Biochemist: The target is a membrane lipoprotein lipid attachment site-containing protein from Sphingomonadaceae.

Target sequence: MRIILIFVAMLALSGCSGQETVSIPLDRSGGFRDGYLVQVNRGGTVKWNGQKLDDAEFKTYVRQYAALPEGAGRLWVEFEPQAPSDRALFVRKQIVESGLCQQQRCVEGEWGAKRPVVN

Starting nanobody, numbered sequentially along the chain: QVQLVESGGGLVQVGGSLRLSCVVSGSIPALFIMGWYRQAPGKRREMVADIFFPRIKNYAGSVKGRFTISRDNAKKTSYLQMNNVKPEDTGVYYCRLLMGSDYWGQGTQVTVSS

Predicted structure:
């Protein structure tokens, strides 16, 4: 009885801590975008609105962007087909861990989608 | 108290150039977005350009390649350089500062004439 309650509590804690998923909601529409765009190419290079960032810069900018209020807009992310899986995991993890997705401010788009920037 | 003051609006001929300025009074943190929006009569306010400070810029598709946003951080001033202006660029241009709160200037009129 007491051991079962401990296991349930541990599973609940593991569930909560394990819910920071590495998946980001996908938008396949051809609509507009708000906010900013992160792109990861086949070489594993990360660009933010076309500017190349190293990993330390990317971590810092994602954290800073997540700290801005909702009016800053969402962070869109696109992965080139065949982008290295470890690079895609790294970028998704930073975006999720920043809290952007909990704020409903993260979105994954199709690579190369033409989305006019609005708002 | 934070205040934004735009200047530099006016009449400009099609194909011409104009530079808008936005001066921020008050304290600005290290983390912010600063930018420009515009509104034509009867239309919604639309984003023109912004900077996620210090160096990540964002442009509306209709102005990319013609307009340049920049910032003089020492003067707390943002600039919008408008080149090769078109009639569709006519409107009231608003400076925006997004930090802990959302701040807007009073607007400056830009009128593009033939």
């Amino acid at each position: 009885m007491r051991i079962i309650l401990i296991f349930v509590a541990m599973l609940a804690l593991s569930g909560c801590s394990g819910q920071e998923t590495v998946s980001i909601p996908l938008d396949r529409s051809g609509g507009f975008r708000d906010g900013y765009l992160v792109q990861v190419n086949r070489g594993g290079t990360v660009k933010w609105n076309g500017q190349k960032l190293d990993d330390a810069e990317f971590k810092t900018y994602v954290r800073q962007y997540a700290a801005l209020p909702e009016g800053a807009g969402r962070l869109w992310v696109e992965f080139e087909p065949q982008a290295p899986s470890d690079r895609a995991l790294f970028v998704r993890k930073q975006i999720v861990e920043s809290g952007l997705c909990q704020q409903q401010r993260c979105v994954e788009g199709e690579w190369g989608a033409k989305r006019p920037v609005v708002n | 108290q934070v205040q934004l003051v735009e200047s530099g609006g006016g009449l400009v001929q099609v194909g011409g150039s104009l530079r808008l300025s936005c001066v921020v009074s008050g304290s600005i943190p290290a983390l912010f977005i600063m930018g420009w929006y515009r509104q034509a009569p009867g239309k919604r306010r639309e984003m023109v350009a912004d900077i996620f400070f210090p160096r990540i810029k964002n442009y509306a598709g209709s102005v990319k390649g013609r307009f340049t946003i920049s910032r003089d951080n020492a003067k707390k001033t943002s600039y919008l350089q408008m080149n090769n202006v078109k009639p569709e660029d006519t409107g009231v241009y608003y400076c925006r500062l997004l930090m802990g709160s959302d701040y807007w200037g009073q607007g400056t009129q830009v009128t593009v004439s033939s």

Structural biologist: Every structure and binding effect we discuss is computed, and none is measured.

Biochemist: Tell me whether the first trial, D50V with M99I, gains or loses affinity.

Structural biologist: It is predicted to lose a great deal. Binder D50 hydrogen-bonds to target Y36, while binder M99 only grazes target L68 and P69. The variant has no reliable pose. Valine cannot make that side-chain bond, a plausible cause, though the changes aren't separated.

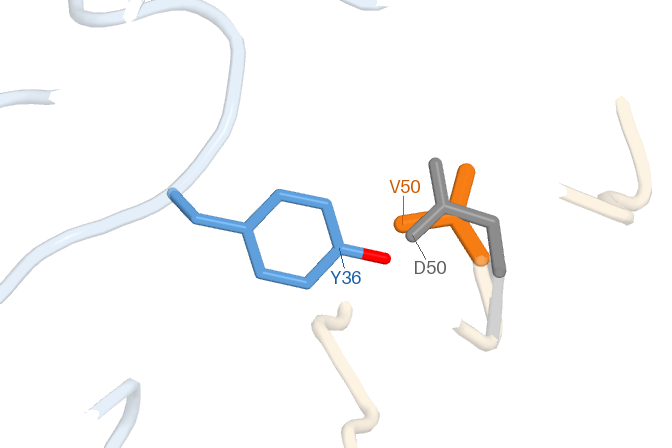
D50V overlaid on the earlier pose, with the old side chain gray, the new one orange and target Y36 blue. The close-ups each come from a single predicted structure, whose polar contacts are dashed; the text counts only contacts that most of the models share.

Biochemist: Explain how L31G, R55L, Y59N and L98N together compare with the starting design.

Structural biologist: Predicted affinity falls sharply, and the binder can't be placed with confidence. Originally, binder L31 rests against target Q64 and L68, and binder L98 against target P69, G71 and A72. Binder R55 hydrogen-bonds to target Q51 and forms a salt bridge with target E57. Giving up both leucines and that charge probably removes too much.

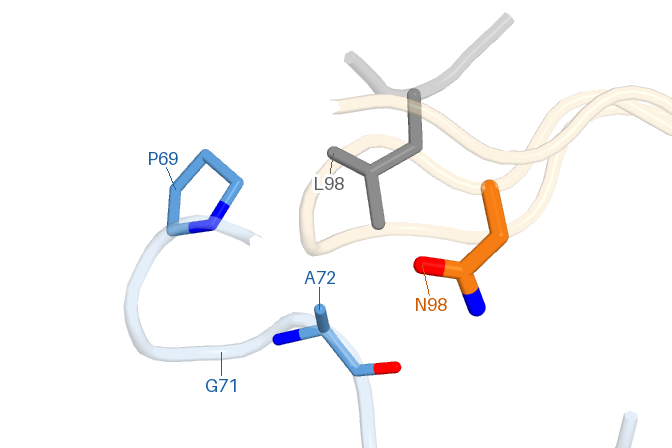
L98N with target P69, G71 and A72.

Biochemist: Is I51L with R55Y a gain-of-affinity pair?

Structural biologist: No, computed affinity is about unchanged, so the starting design remains the current lead. Binder position 51 skims target Y36 either way. The new tyrosine lies against target Q51 and hydrogen-bonds to target E57, which may compensate for the lost salt bridge.

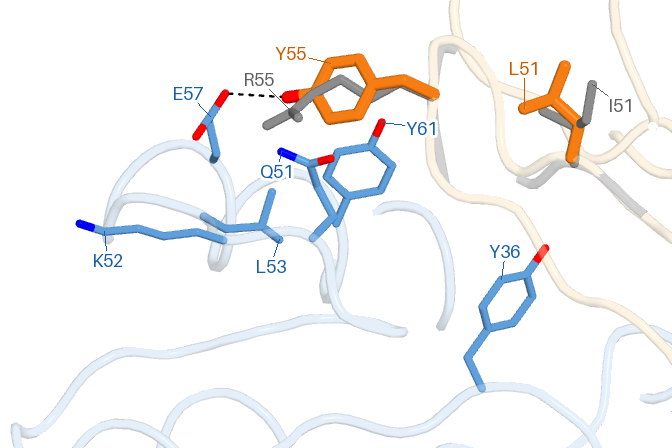
R55Y and I51L with target Y36, Q51, E57 and Y61.

Biochemist: Does the I33T, D50Y variant gain or lose affinity?

Structural biologist: It loses heavily in the prediction, with no dependable pose. Binder I33 contacts target L68 and A72, and threonine offers less nonpolar surface. Tyrosine may also be too bulky where binder D50 bonds to target Y36.

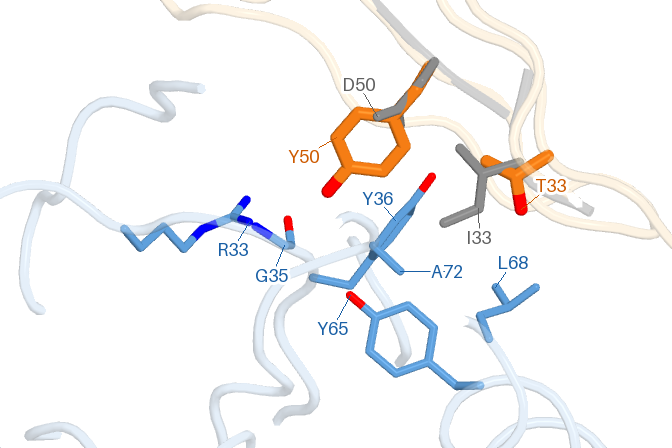
I33T and D50Y overlaid on the earlier pose, with target Y36, Y65, L68 and A72.

Biochemist: How does the trial of D50V, R55L, I56A and N58R compare with the current lead?

Structural biologist: Modelled binding is far weaker, and no clear pose emerges. Binder I56 sits against target Y36, W48, Q51 and Y61, a surface alanine can hardly cover. The other changes replace the binder's hydrogen-bond partners for target G35, Y36, N49 and Q51, so packing and polar bonding probably both suffer.

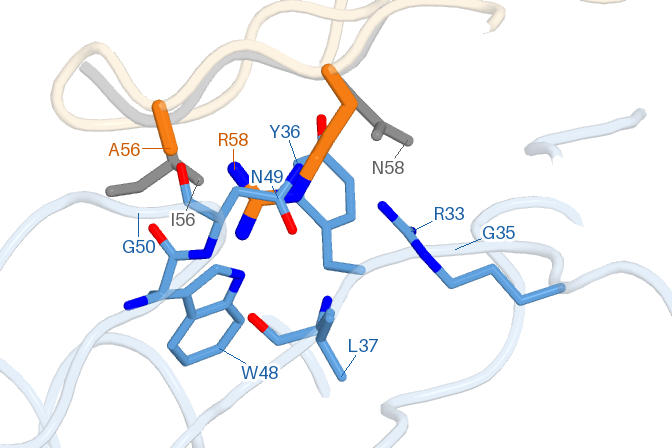
N58R and I56A overlaid on the earlier pose, with target G35, Y36, W48 and N49.

Biochemist: Do I33L and M99S bring a gain in affinity?

Structural biologist: Yes, predicted affinity improves, and both enter the current lead. Binder L33 keeps the contact with target L68 and trades target A72 for Y36. Binder D50 now lies against target Y36, and binder D50 and I56 gain backbone hydrogen bonds to it. Binder S99 stays marginal. Leucine's different branching may improve the fit around that tyrosine, but neither change is tested alone.

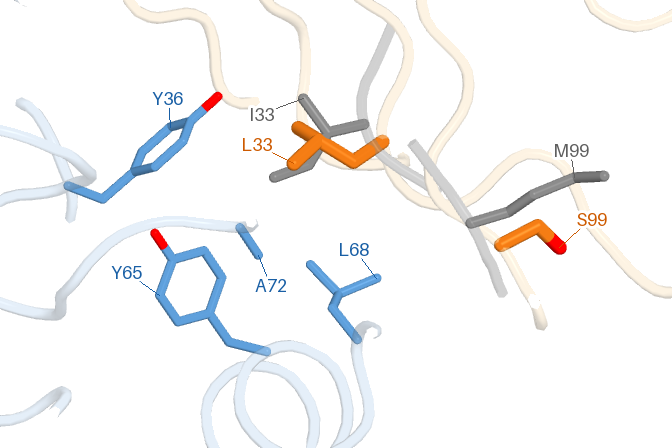
I33L and M99S with target Y36, Y65, L68 and A72.

Biochemist: Tell me whether combining F53I, R55E, Y59H and R96K gains or loses affinity.

Structural biologist: It loses much of its predicted affinity. Binder R55 bonds to target Q51, Y61 and E57, whereas the other replaced residues make only glancing contacts. The pose shifts, and none of the new residues holds a steady contact. Glutamate may be repelled by target E57, where arginine is attracted.

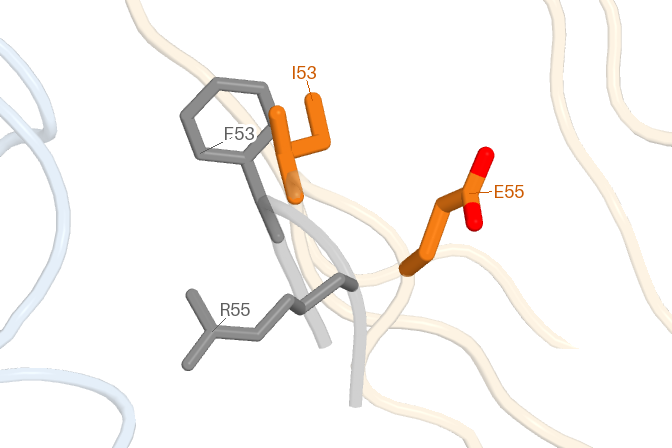
R55E and F53I, with the old binder overlaid on the new pose.

Biochemist: Explain what P54V, N58V, Y59V and R96T do relative to the current lead.

Structural biologist: They greatly reduce expected affinity and leave the pose uncertain. Binder N58 hydrogen-bonds to target N49 and the target's G35 backbone, which valine's side chain cannot do. Replacing binder P54, which touches target Y61, or the peripheral Y59 and R96 could also contribute.

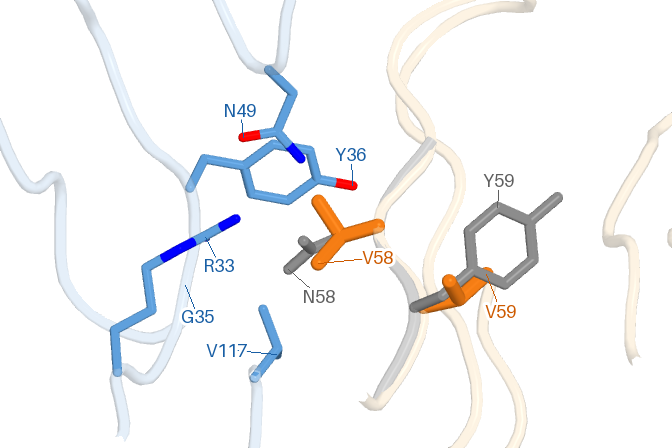
N58V and Y59V overlaid on the earlier pose, with target G35, Y36, N49 and V117.

Biochemist: Is P54M, N58M, S99V and G100I a gain-of-affinity combination?

Structural biologist: No, computed affinity drops steeply. Binder M58 still lies against target G35, Y36 and V117 but lacks asparagine's hydrogen bonds, and binder D50 loses a hydrogen bond to target Y36. Binder position 54 lets go of target Y61, while 99 and 100 stay marginal. Nonpolar contact seems a poor substitute for those polar bonds.

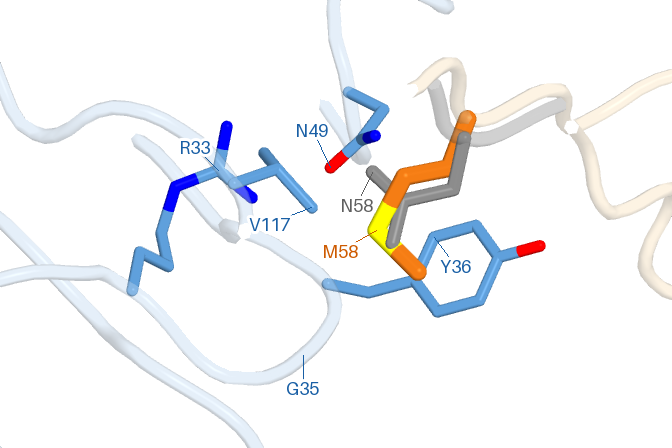
N58M with target R33, G35, Y36, N49 and V117.

Biochemist: Does affinity rise or fall with F32D, L33H, F53Y and D102G?

Structural biologist: It is predicted to fall a long way, with no trustworthy pose. In the current lead, binder F32 leans on target Q64, and binder L33 on target Y36 and L68. Aspartate and histidine bring polarity to that packing, which may matter more than the changes at the lightly engaged positions.

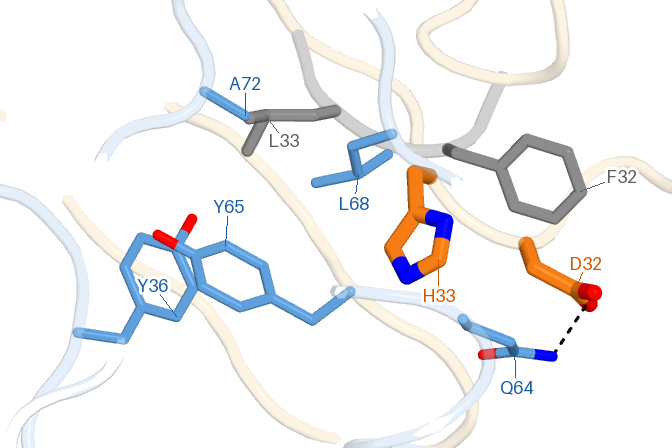
L33H and F32D with target Y36, Q64, Y65, L68 and A72.

Biochemist: How do F32L, D50S, I51L and I56R fare against the current lead?

Structural biologist: Modelled affinity is far lower, and the binder's placement is unresolved. Binder I56 nestles among target Y36, W48 and Y61, where a long, charged arginine probably fits badly. Serine may also be too short to reproduce binder D50's contacts with target Y36.

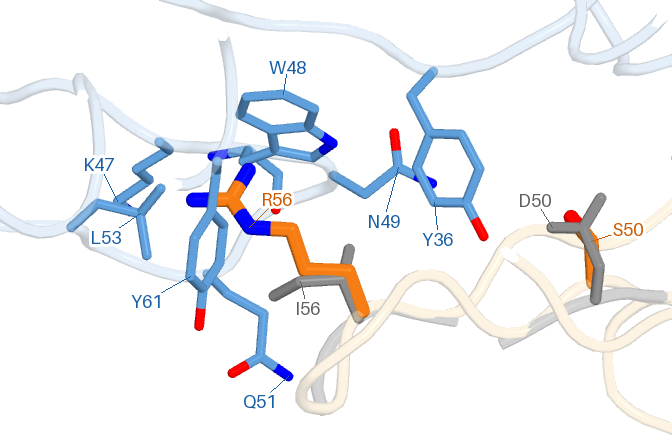
I56R and D50S overlaid on the earlier pose, with target Y36, W48, Q51 and Y61.

Biochemist: Are P54D and S101G gain-of-affinity changes?

Structural biologist: Yes, together they improve predicted affinity, and both are carried forward. Binder P54 touches target Y61, but D54 has no steady partner, and binder position 101 just brushes target P69 either way. Elsewhere, binder F53 gains packing with target Q64 and binder N58 a hydrogen bond to target R33, while binder F52 loses its backbone bond to target Y36. The changed residues' own contacts don't explain the gain; the loops may settle differently.

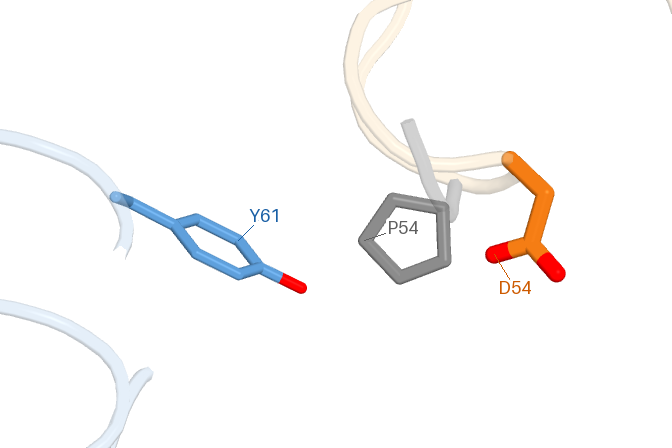
P54D with target Y61.

Biochemist: Tell me whether the A30E, F32I, F53L, I56V variant gains or loses affinity.

Structural biologist: It gains predicted affinity and becomes the current lead. Binder E30 hydrogen-bonds to target Q64, where alanine has no stable contact. Binder position 32 moves from target Q64 to L68, and binder L53 keeps target Y61 but gives up Q64. Binder V56 covers the same residues as isoleucine. Binder F52 also regains its backbone bond to target Y36, and binder R55 bonds to the target's K52 backbone. Smaller nonpolar side chains may let those bonds form, though no single change can take the credit.

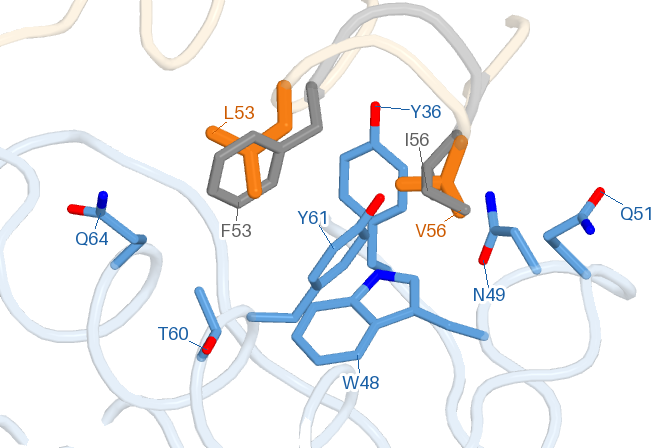
I56V and F53L with target Y36, W48, Q51, Y61 and Q64.

Biochemist: Explain whether F52T with D102N gains or loses against the current lead.

Structural biologist: It loses severely in computed affinity, without a convincing pose. Binder F52 is surrounded by target Y36, W48, Y61, Q64 and Y65, and threonine probably cannot fill that largely aromatic pocket. Binder D102 only skirts target P69 and E70, making it the less likely cause.

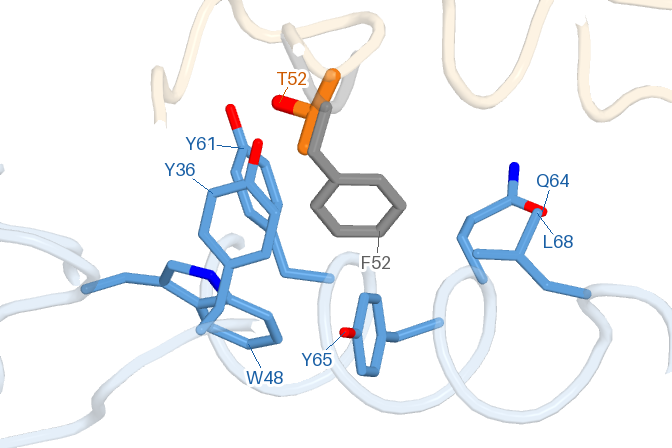
F52T overlaid on the earlier pose, with target Y36, W48, Y61, Q64 and Y65.

Biochemist: Is there an affinity gain from E30H, F52E, R55Y and K57W?

Structural biologist: No, expected affinity is much reduced, and the pose is indeterminate. F52E would bury a charge in the aromatic pocket, my main suspicion. The other changes put bonds to target Q64, E57 and N49 at risk, although R55Y appears tolerated in its earlier pairing.

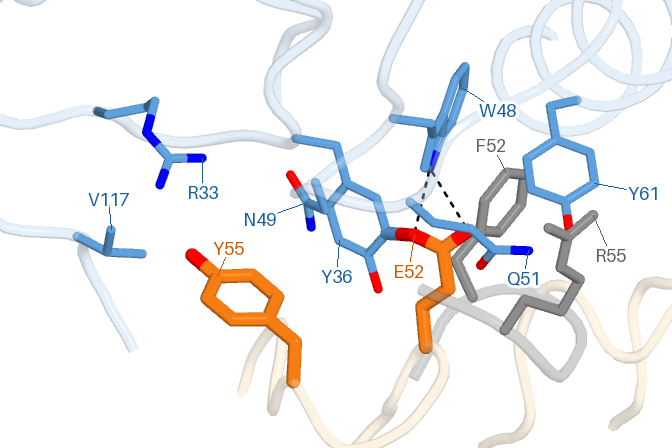
F52E and R55Y with target Y36, W48, Q51 and Y61.

Biochemist: Tell me which way affinity moves with D50G and L53I.

Structural biologist: Far down in the prediction, with no secure pose. Binder D50 engages target Y36 through both backbone and side chain; glycine removes the side chain and may loosen the backbone. Isoleucine could also disturb binder L53's contact with target Y61.

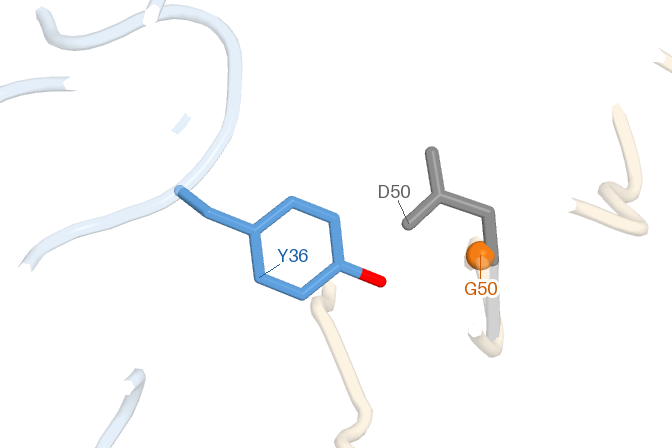
D50G overlaid on the earlier pose, with target Y36.

Biochemist: How does the trial of L33F, F52Y, Y59M and S99R compare with the current lead?

Structural biologist: Predicted binding is much weaker, and the complex can't be modelled reliably. Binder L33 meets target L68, and binder F52 occupies the aromatic pocket, so an added ring and hydroxyl may crowd those sites. Binder Y59 and S99 make only faint contacts beforehand.

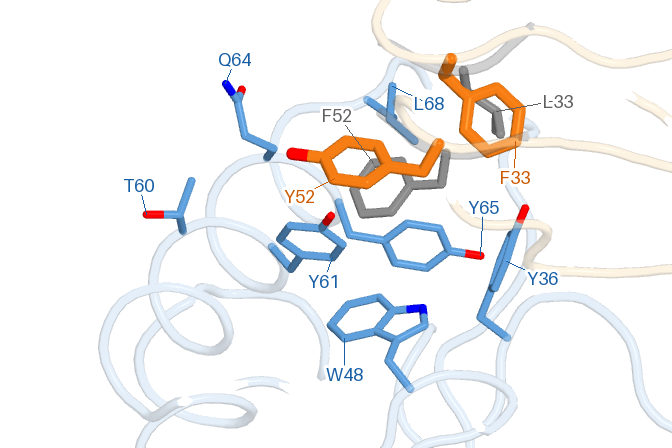
F52Y and L33F overlaid on the earlier pose, with target Y36, W48, Y61, Y65 and L68.

Biochemist: Is I32V, D50N, F52I and S99A a gain-of-affinity set?

Structural biologist: No, it greatly reduces computed affinity, though many contacts persist. Binder N50 keeps aspartate's bonds to target Y36, and binder V32 still reaches target L68. Binder I52, however, lacks phenylalanine's contacts with target W48 and Q64, and binder N58 and G61 lose their hold on target V117. An underfilled pocket may be responsible, as may the missing charge at binder position 50.

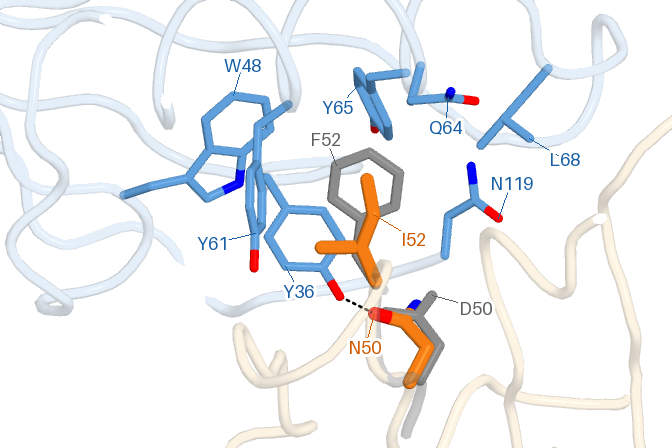
F52I and D50N with target Y36, W48, Y61, Q64 and Y65.

Biochemist: Which design comes out best?

Structural biologist: The one carrying A30E, F32I, I33L, F53L, P54D, I56V, M99S and S101G. It is predicted to bind far better than the start, with a confidently modelled interface.

Final sequence: QVQLVESGGGLVQVGGSLRLSCVVSGSIPELILMGWYRQAPGKRREMVADIFLDRVKNYAGSVKGRFTISRDNAKKTSYLQMNNVKPEDTGVYYCRLLSGGDYWGQGTQVTVSS

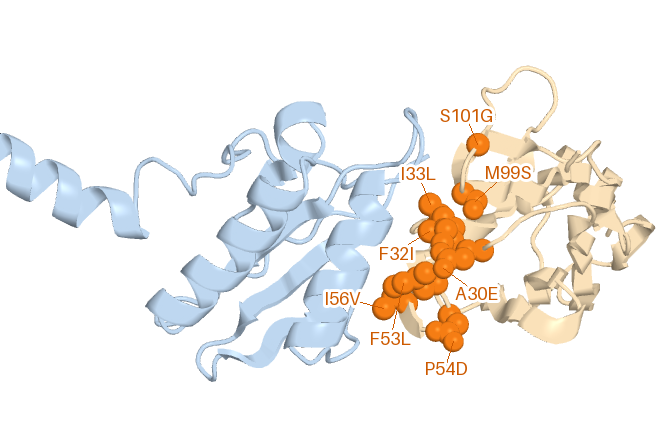
The whole final complex, with the target pale blue, the binder pale orange and side chains that differ from the start as orange spheres.

Biochemist: What does this target want from a binder?

Structural biologist: The predictions favor a CDR2 fitted to the target's aromatic patch of Y36, W48, Y61 and Y65. That means phenylalanine at binder position 52, with a compact nonpolar valine or isoleucine at 56. Around them, they favor polar partners: binder D50 for target Y36, binder N58 for target R33, G35 and N49, and arginine, or possibly tyrosine, at binder 55 for target E57.

Farther out, binder I32 and L33 cover target L68, binder E30 bonds to target Q64, and binder L98 meets target P69 and A72. The binder's framework M47 and G61 hold target V117.

The predictions argue against replacing binder D50, F52 or N58, putting polar or aromatic residues at 33, placing an acid at 55, or using alanine or arginine at 56. Every trial combines changes, so these preferences for individual positions remain inferences.